# Fitting a minibinder to NADH-quinone oxidoreductase subunit C

The binder covers a surface near the target's N-terminus, where strands and loops lie beside a helix, offering mostly hydrophobic side chains with a few charges among them. The target is NADH-quinone oxidoreductase subunit C from the Terrabacteria group, possibly just one domain of it. All structures and binding effects here are computed, not measured in a laboratory.

Target sequence: MTPGAWIPAERLTGICRFVAADPAFALDYLSFVTGVDYPEQKRIEVVYHLFSSQHRHELLLKVRVPRDDPRVESVTSIWRGADWHEREAYDLLGIVFAGHPNLRRIMMTDDWVGHPLRKDYIYEDPEWLKGLAEQRQREIQGLGLGERT

Starting binder: SKAALLRAVKEQAAKLKPASQRAFAKDIRSLERMLKNGEGSEESFWSLLVLVMYEFSEQRKREAAQ

Predicted structure:
Amino acid sequence: MTPGAWIPAERLTGICRFVAADPAFALDYLSFVTGVDYPEQKRIEVVYHLFSSQHRHELLLKVRVPRDDPRVESVTSIWRGADWHEREAYDLLGIVFAGHPNLRRIMMTDDWVGHPLRKDYIYEDPEWLKGLAEQRQREIQGLGLGERT
Amino acid sequence: SKAALLRAVKEQAAKLKPASQRAFAKDIRSLERMLKNGEGSEESFWSLLVLVMYEFSEQRKREAAQ
């Protein structure tokens, strides 16, 4: 079980700089940034998985932000690898990373509406894609490939 | 290890001015209680430890600037 620490959002970058530099922690590698949506609590949790190449230990830092205004400071100034991870969390969950050098969608198209990992997200296929999977499934069944037992 | 980190916290605390030592004394007792008695969650222990070590580092900087 990876140890996790809850930290105040307003101290995120200060604590990140500290754990990256302090010899006891030496957390020099950010493995991922992700979000967890809790609509009933009206919160999003932002989770940072950190690793020390020196000590070979890991730590989760967790921050709670309001679901309707989910903002934290970017940690790209501390771990350059955060760039992609923060863009992914922004794209899929709508978390804004203040100070990120290029915070824009990376998984979804720029004109995509909404954030698909939110639990109340309603997905509708674009018009050109509607029904395509069902049509393909019928074509496969018509070939007799879908029934093996 | 948790015990080694707690020893480091106490060593850093002893280097602060007495008023600062008093301000963090309750936090150190809480960490000791969690470690020795197994009270509280792992998450509670790490949350307090990370915060306290960070705050000590910041307070040491402030005192050195005086």
């Amino acid at each position: 079980m990876t140890p996790g620490a809850w930290i105040p959002a307003e101290r995120l970058t200060g604590i990140c700089r500290f754990v990256a530099a302090d010899p006891a922690f030496a957390l020099d590698y950010l493995s991922f940034v992700t979000g967890v949506d809790y609509p009933e609590q009206k919160r999003i949790e932002v989770v940072y998985h950190l690793f020390s190449s020196q000590h070979r230990h890991e730590l989760l830092l967790k921050v709670r932000v309001p679901r309707d205004d989910p903002r934290v400071e970017s940690v790209t100034s501390i771990w350059r690898g955060a760039d992609w991870h923060e863009r992914e969390a922004y794209d899929l969950l709508g978390i804004v990373f203040a100070g990120h050098p290029n915070l824009r969608r990376i998984m979804m198209t720029d004109d995509w509406v909404g954030h698909p990992l939110r639990k109340d997200y309603i997905y509708e296929d674009p018009e050109w894609l509607k029904g395509l999977a069902e049509q393909r499934q019928r074509e496969i069944q018509g070939l007799g490939l879908g029934e093996r037992t | 290890s948790k015990a080694a980190l707690l020893r480091a916290v106490k060593e850093q605390a002893a280097k602060l001015k007495p008023a600062s030592q008093r301000a963090f004394a309750k936090d150190i007792r809480s960490l000791e209680r969690m470690l020795k008695n197994g009270e509280g969650s792992e998450e509670s222990f790490w949350s307090l430890l990370v915060l306290v070590m960070y705050e000590f580092s910041e307070q040491r900087k402030r005192e050195a600037a005086q």

The 66-residue binder meets the target mainly through its third helix. Each candidate is made from, and compared with, the best design so far, called the reference.

## The strand around target W6

Q: Binder E43 packs against target G4 and W6, hydrogen-bonds to W6 and forms a salt bridge with K62. What does E43→I do?

A: Predicted binding is essentially unchanged, so the reference stays. Isoleucine gives up both polar links but packs against all three target residues, which may compensate.

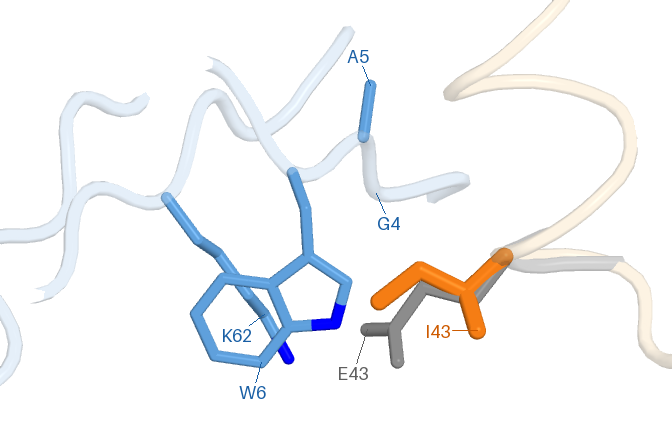
E43→I beside target G4, W6 and K62, with the old side chain gray, the new one orange and target residues blue. Throughout, dashed lines are the polar contacts of just the one model drawn; the description keeps to bonds found in a majority of the models.

Q: How does E43→F fare in place of that same glutamate?

A: It is predicted to diminish binding and is dropped. The ring touches target G4 and K62 but not W6, so it probably compensates less well than isoleucine.

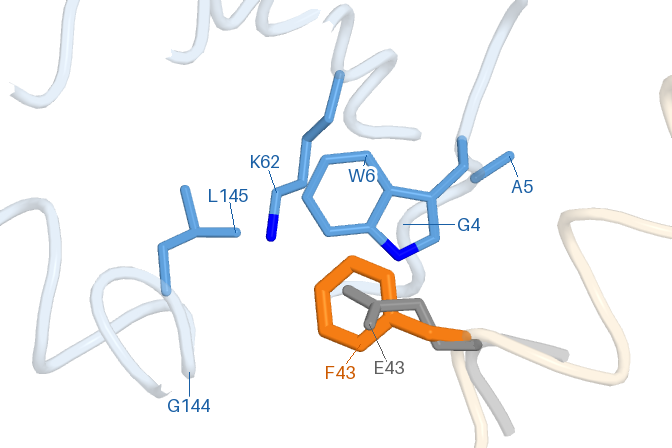
E43→F near target G4, W6 and K62.

Q: Binder W46 rests on target P3, while S47 packs against target A5 and W6 and hydrogen-bonds to the W6 backbone. What about W46→F + S47→H?

A: The pair is predicted to diminish binding. Phenylalanine still reaches P3 and histidine keeps the hydrogen bond, but the serine's packing disappears. A smaller ring at 46 or a bulkier residue at 47 could be responsible.

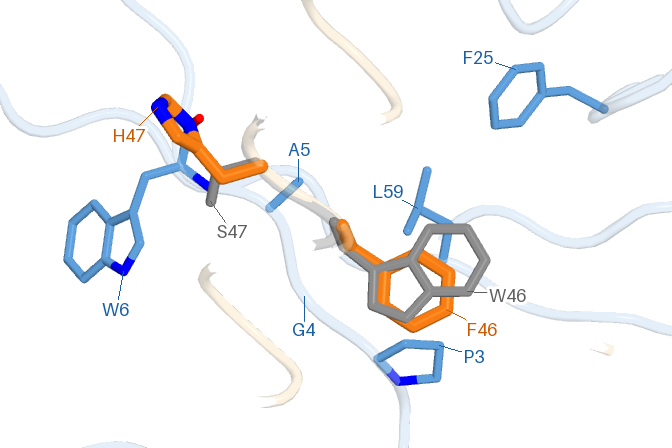
W46→F + S47→H near target P3, A5 and W6.

## The target helix and neighbouring loop

Q: Binder Y54 lies against G14, I15 and F18 of the target helix. With S47 still on the strand, what follows from S47→K + Y54→T?

A: The candidate is predicted to diminish binding greatly, and no reliable bound arrangement emerges. Lysine may crowd the strand, and threonine may be too short to cover the helix.

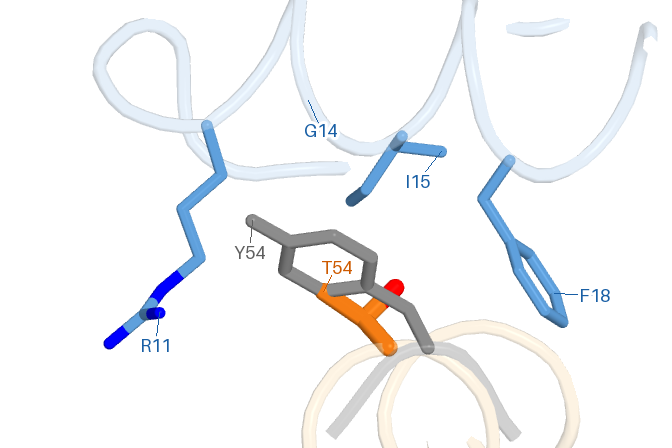
Y54→T, laid onto the earlier design's pose, with target G14, I15 and F18.

Q: Binder L5, in the first helix, only grazes target A24. What does L5→M bring?

A: It is predicted to boost binding and becomes the reference. Methionine packs against target A24 and F25, and binder L49 now reaches F25 too, although S47 loses its packing on the strand. The longer, flexible side chain plausibly helps enclose the target's aromatic ring.

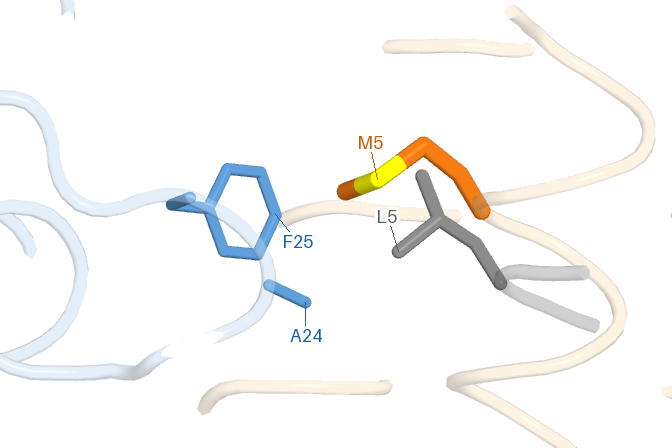
L5→M beside target A24 and F25.

Q: Binder S47 retains its hydrogen bond to the target backbone, and L51 brushes target R11. How does S47→F + L51→D do?

A: Binding is predicted to diminish sharply, with no dependable placement of the binder. Aspartate might seem a partner for arginine, but a charge near hydrophobic surface can be costly, and the ring at 47 may not fit.

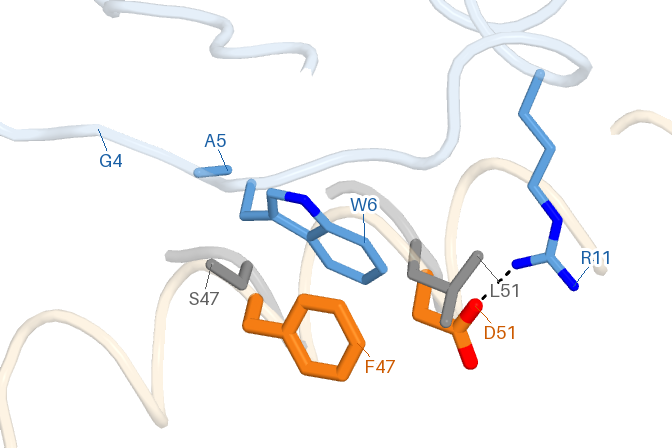
S47→F + L51→D near target A5, W6 and R11.

Q: Binder Y54 covers target G14, I15 and F18, whereas F56 has no lasting target contact. What comes of Y54→F + F56→M?

A: Together they are predicted to boost binding, and both enter the reference. F54 keeps the tyrosine's partners and also packs against target R11 in this model, while M56 stays clear. Shedding the hydroxyl may suit this hydrophobic patch, though an indirect contribution from M56 is possible.

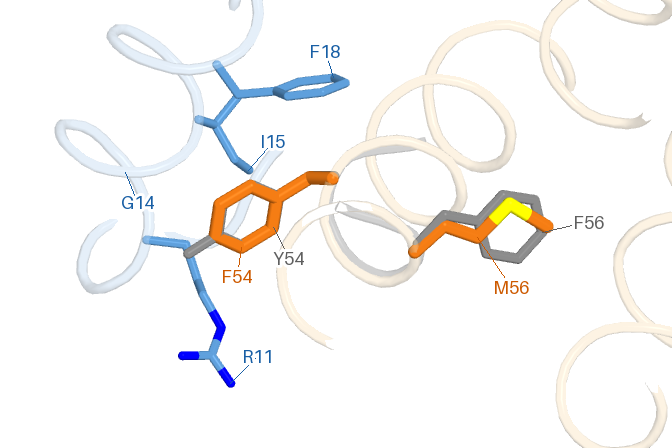
Y54→F + F56→M with target R11, G14, I15 and F18.

## The rim and the patch around target F25

Q: Binder E42 makes only glancing contact with target G4. Does E42→D matter?

A: Predicted binding holds about level, and the edit is not kept. Aspartate has no persistent target contact, suggesting that the original touch adds little.

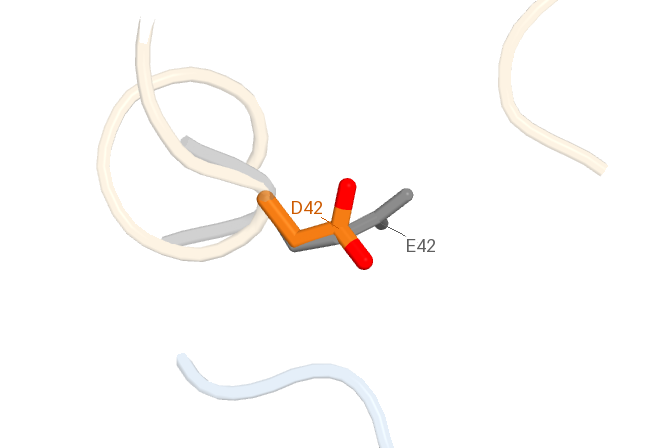
E42→D, with no target residue close enough to draw.

Q: Binder A8 just skims target A24. What happens with A8→S?

A: This edit is predicted to diminish binding. Serine makes no stable target contact. Binder L51 gains target P8, but M5 leaves target A24 and F25, and binder E55 loses its salt bridge to target R11. Serine favors helices less than alanine does and may unsettle the helix carrying M5.

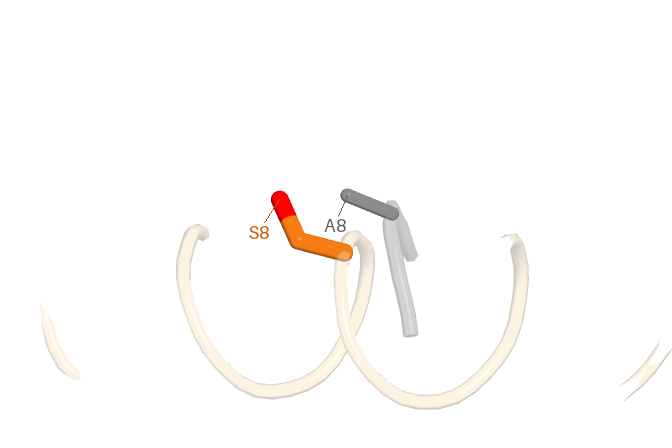
A8→S, with the old binder laid onto the new pose and no target residue close enough to draw.

Q: Binder M53 packs against target F18 and F25, and S47 bonds to the target W6 backbone. What is the effect of S47→I + M53→W?

A: The combination is predicted to diminish binding severely. The binder shifts: tryptophan adds target A24, isoleucine trades the hydrogen bond for target L59, and L51 meets target I7. Meanwhile, binder E43, W46 and V50 each lose a link to the target's N-terminal stretch. Added bulk at either site may pry the helix out of position.

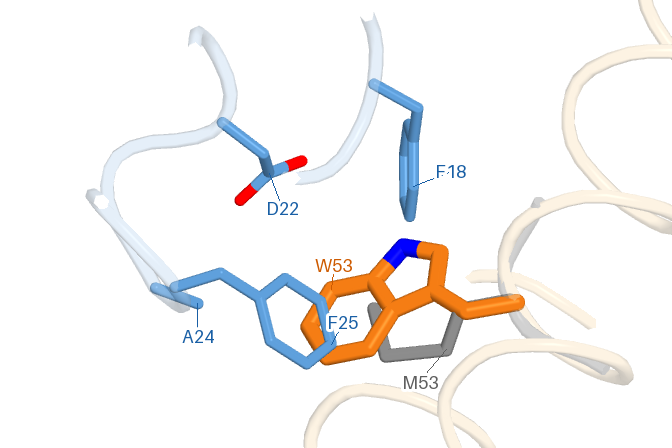
M53→W near target F18, A24 and F25, with the old binder laid onto the new pose.

Q: Binder E42 lightly touches target G4, and E55 pairs with target R11. Where does E42→R + E55→A lead?

A: Predicted binding is greatly diminished. Neither new residue holds on to the target, and binder M5 loses target A24 and F25. Removing two negative charges and adding a positive one may disturb the fit, but the lost salt bridge cannot be singled out.

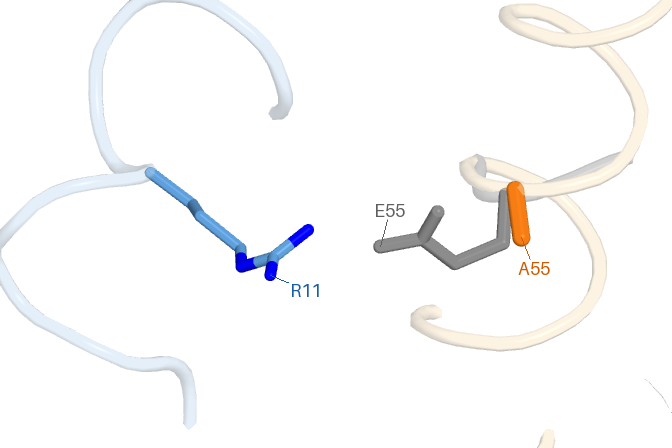
E55→A beside target R11.

Q: Neither A4 in the binder's first helix nor K26 in its second keeps in contact with the target. What does A4→V + K26→G do?

A: The pair is predicted to boost binding and is carried into the reference. Neither replacement engages the target, so the contacts do not explain the gain.

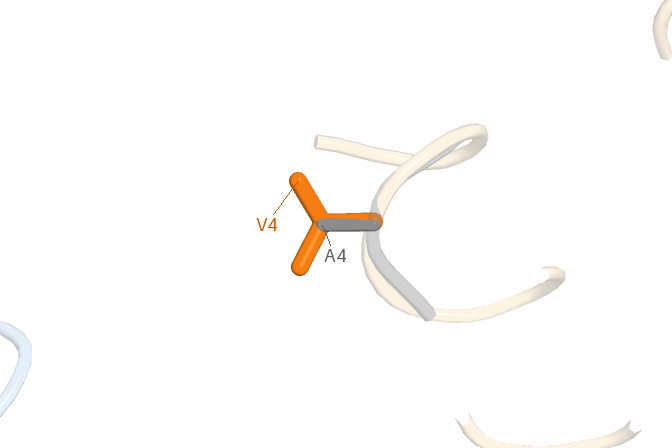
A4→V, with no target residue close enough to draw.

## The centre and its charged flanks

Q: Binder V50 packs against target A5 and F25. How is V50→T received?

A: Despite the similar shape, it is predicted to diminish binding steeply. Threonine only brushes target A5, I15, F18 and F25. Binder S47 regains packing on target W6, but M5 loses both its partners and W46 loses a contact the reference makes with target A5. Burying a hydroxyl among these hydrophobic groups is the likely cost.

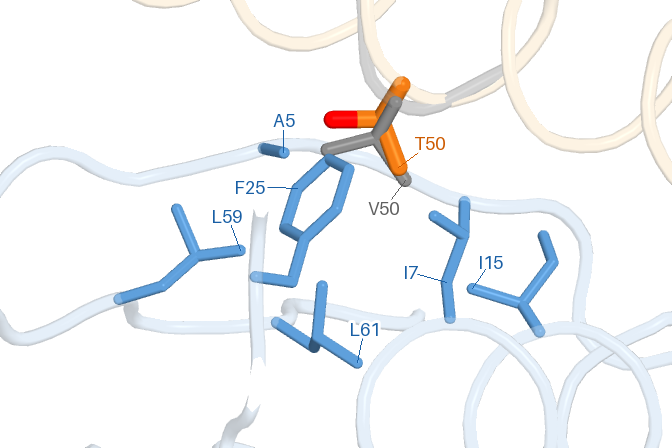
V50→T among target A5, I7, I15, F25, L59 and L61.

Q: Binder E55 forms a salt bridge with target R11. What if E55→R reverses the charge?

A: Predicted binding hardly changes, and the reference stands. Arginine makes no lasting target contact. The bridge therefore seems dispensable, perhaps because water weakens exposed charge pairs, and its loss alone is unlikely to explain the E42→R + E55→A result.

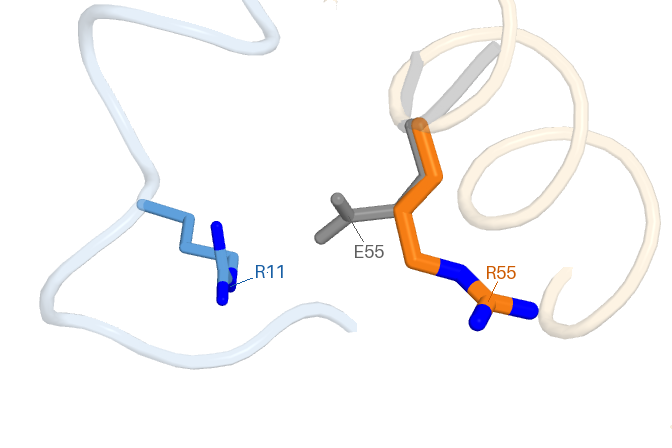
E55→R beside target R11.

Q: Binder E43 still hydrogen-bonds to target W6 and pairs with K62. What about E43→Q?

A: The edit is predicted to diminish binding heavily. Glutamine packs on target G4 and hydrogen-bonds to W6 and K62, yet binder M5 loses its contacts and W46 leaves target A5. Neutral hydrogen bonds apparently replace the charge less well than isoleucine's packing did in an earlier reference.

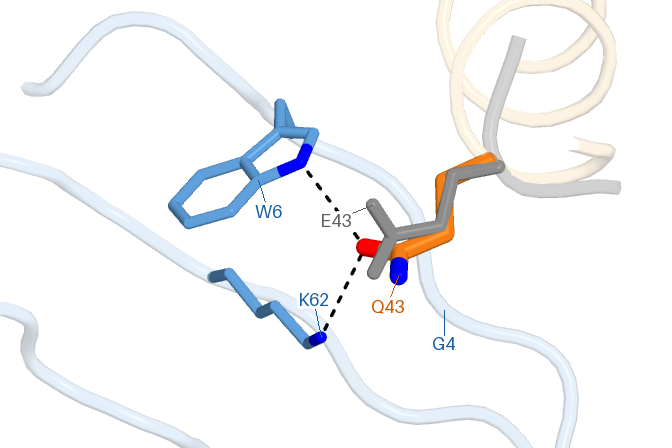
E43→Q with target G4, W6 and K62.

Q: Binder E43 links target W6 and K62, while L51 grazes target P8, R11 and I15. How does E43→K + L51→K fare?

A: Binding is predicted to diminish greatly. Binder K43 sits close to the like charge of target K62, and K51 finds no stable partner. Repulsion is a plausible cause, though the lost leucine may contribute.

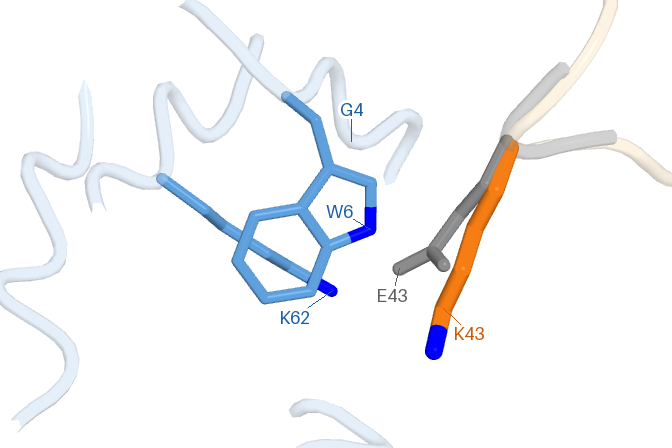
E43→K near target G4, W6 and K62.

Q: Binder V50 sits on target A5 and F25, and F54 on target G14, I15 and F18. What results from V50→T + F54→Y?

A: This pair is also predicted to diminish binding sharply. Tyrosine keeps the ring's contacts, while threonine again packs loosely and the same M5 and W46 contacts vanish. Since V50→T alone causes a large drop, little can be inferred about the tyrosine.

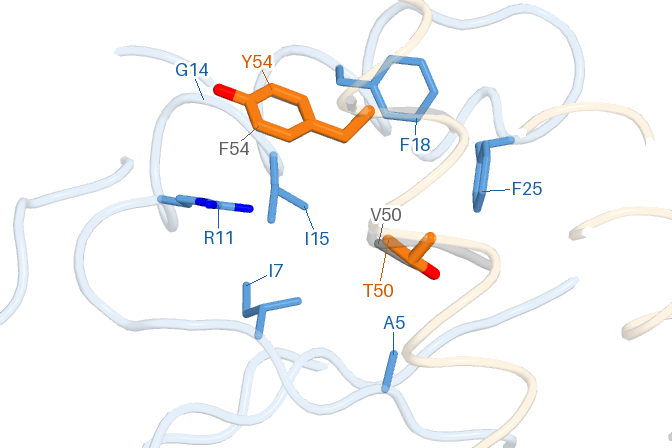
V50→T + F54→Y near target A5, G14, I15, F18 and F25.

## What this surface wants

The best design carries A4→V + L5→M + K26→G + Y54→F + F56→M. It is predicted to bind far better than the start, with a confidently modelled interface.

Final binder: SKAVMLRAVKEQAAKLKPASQRAFAGDIRSLERMLKNGEGSEESFWSLLVLVMFEMSEQRKREAAQ

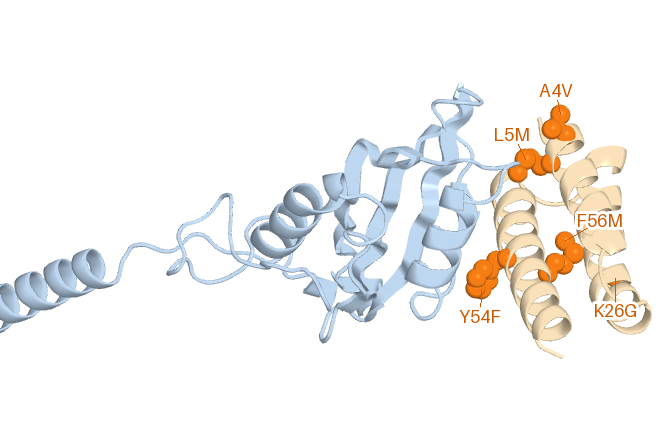
The final complex, with the target pale blue, the binder pale orange and side chains that differ from the start as orange spheres.

The predictions favor a hydrophobic centre: binder M5, L49, V50 and M53 around target F25, with M53, F54 and S57 against target F18. Methionine's reach at 5 and a nonpolar side chain at 50 have the clearest support. An aromatic ring at 54 appears to suit the target helix.

Along the target's N-terminal stretch, they favor keeping W46 on target P3 and A5, and a small hydrogen-bonding serine at 47, although larger residues there appear only in paired edits. Position 43 suits glutamate facing target K62, with isoleucine a possible alternative. The charge at 55 seems less important.

The changes to avoid are a hydroxyl at binder position 50, serine at 8, and glutamine or phenylalanine at 43. Paired edits also argue, less firmly, against lysine at 43, a charge at 51 and extra bulk at 47 or 53.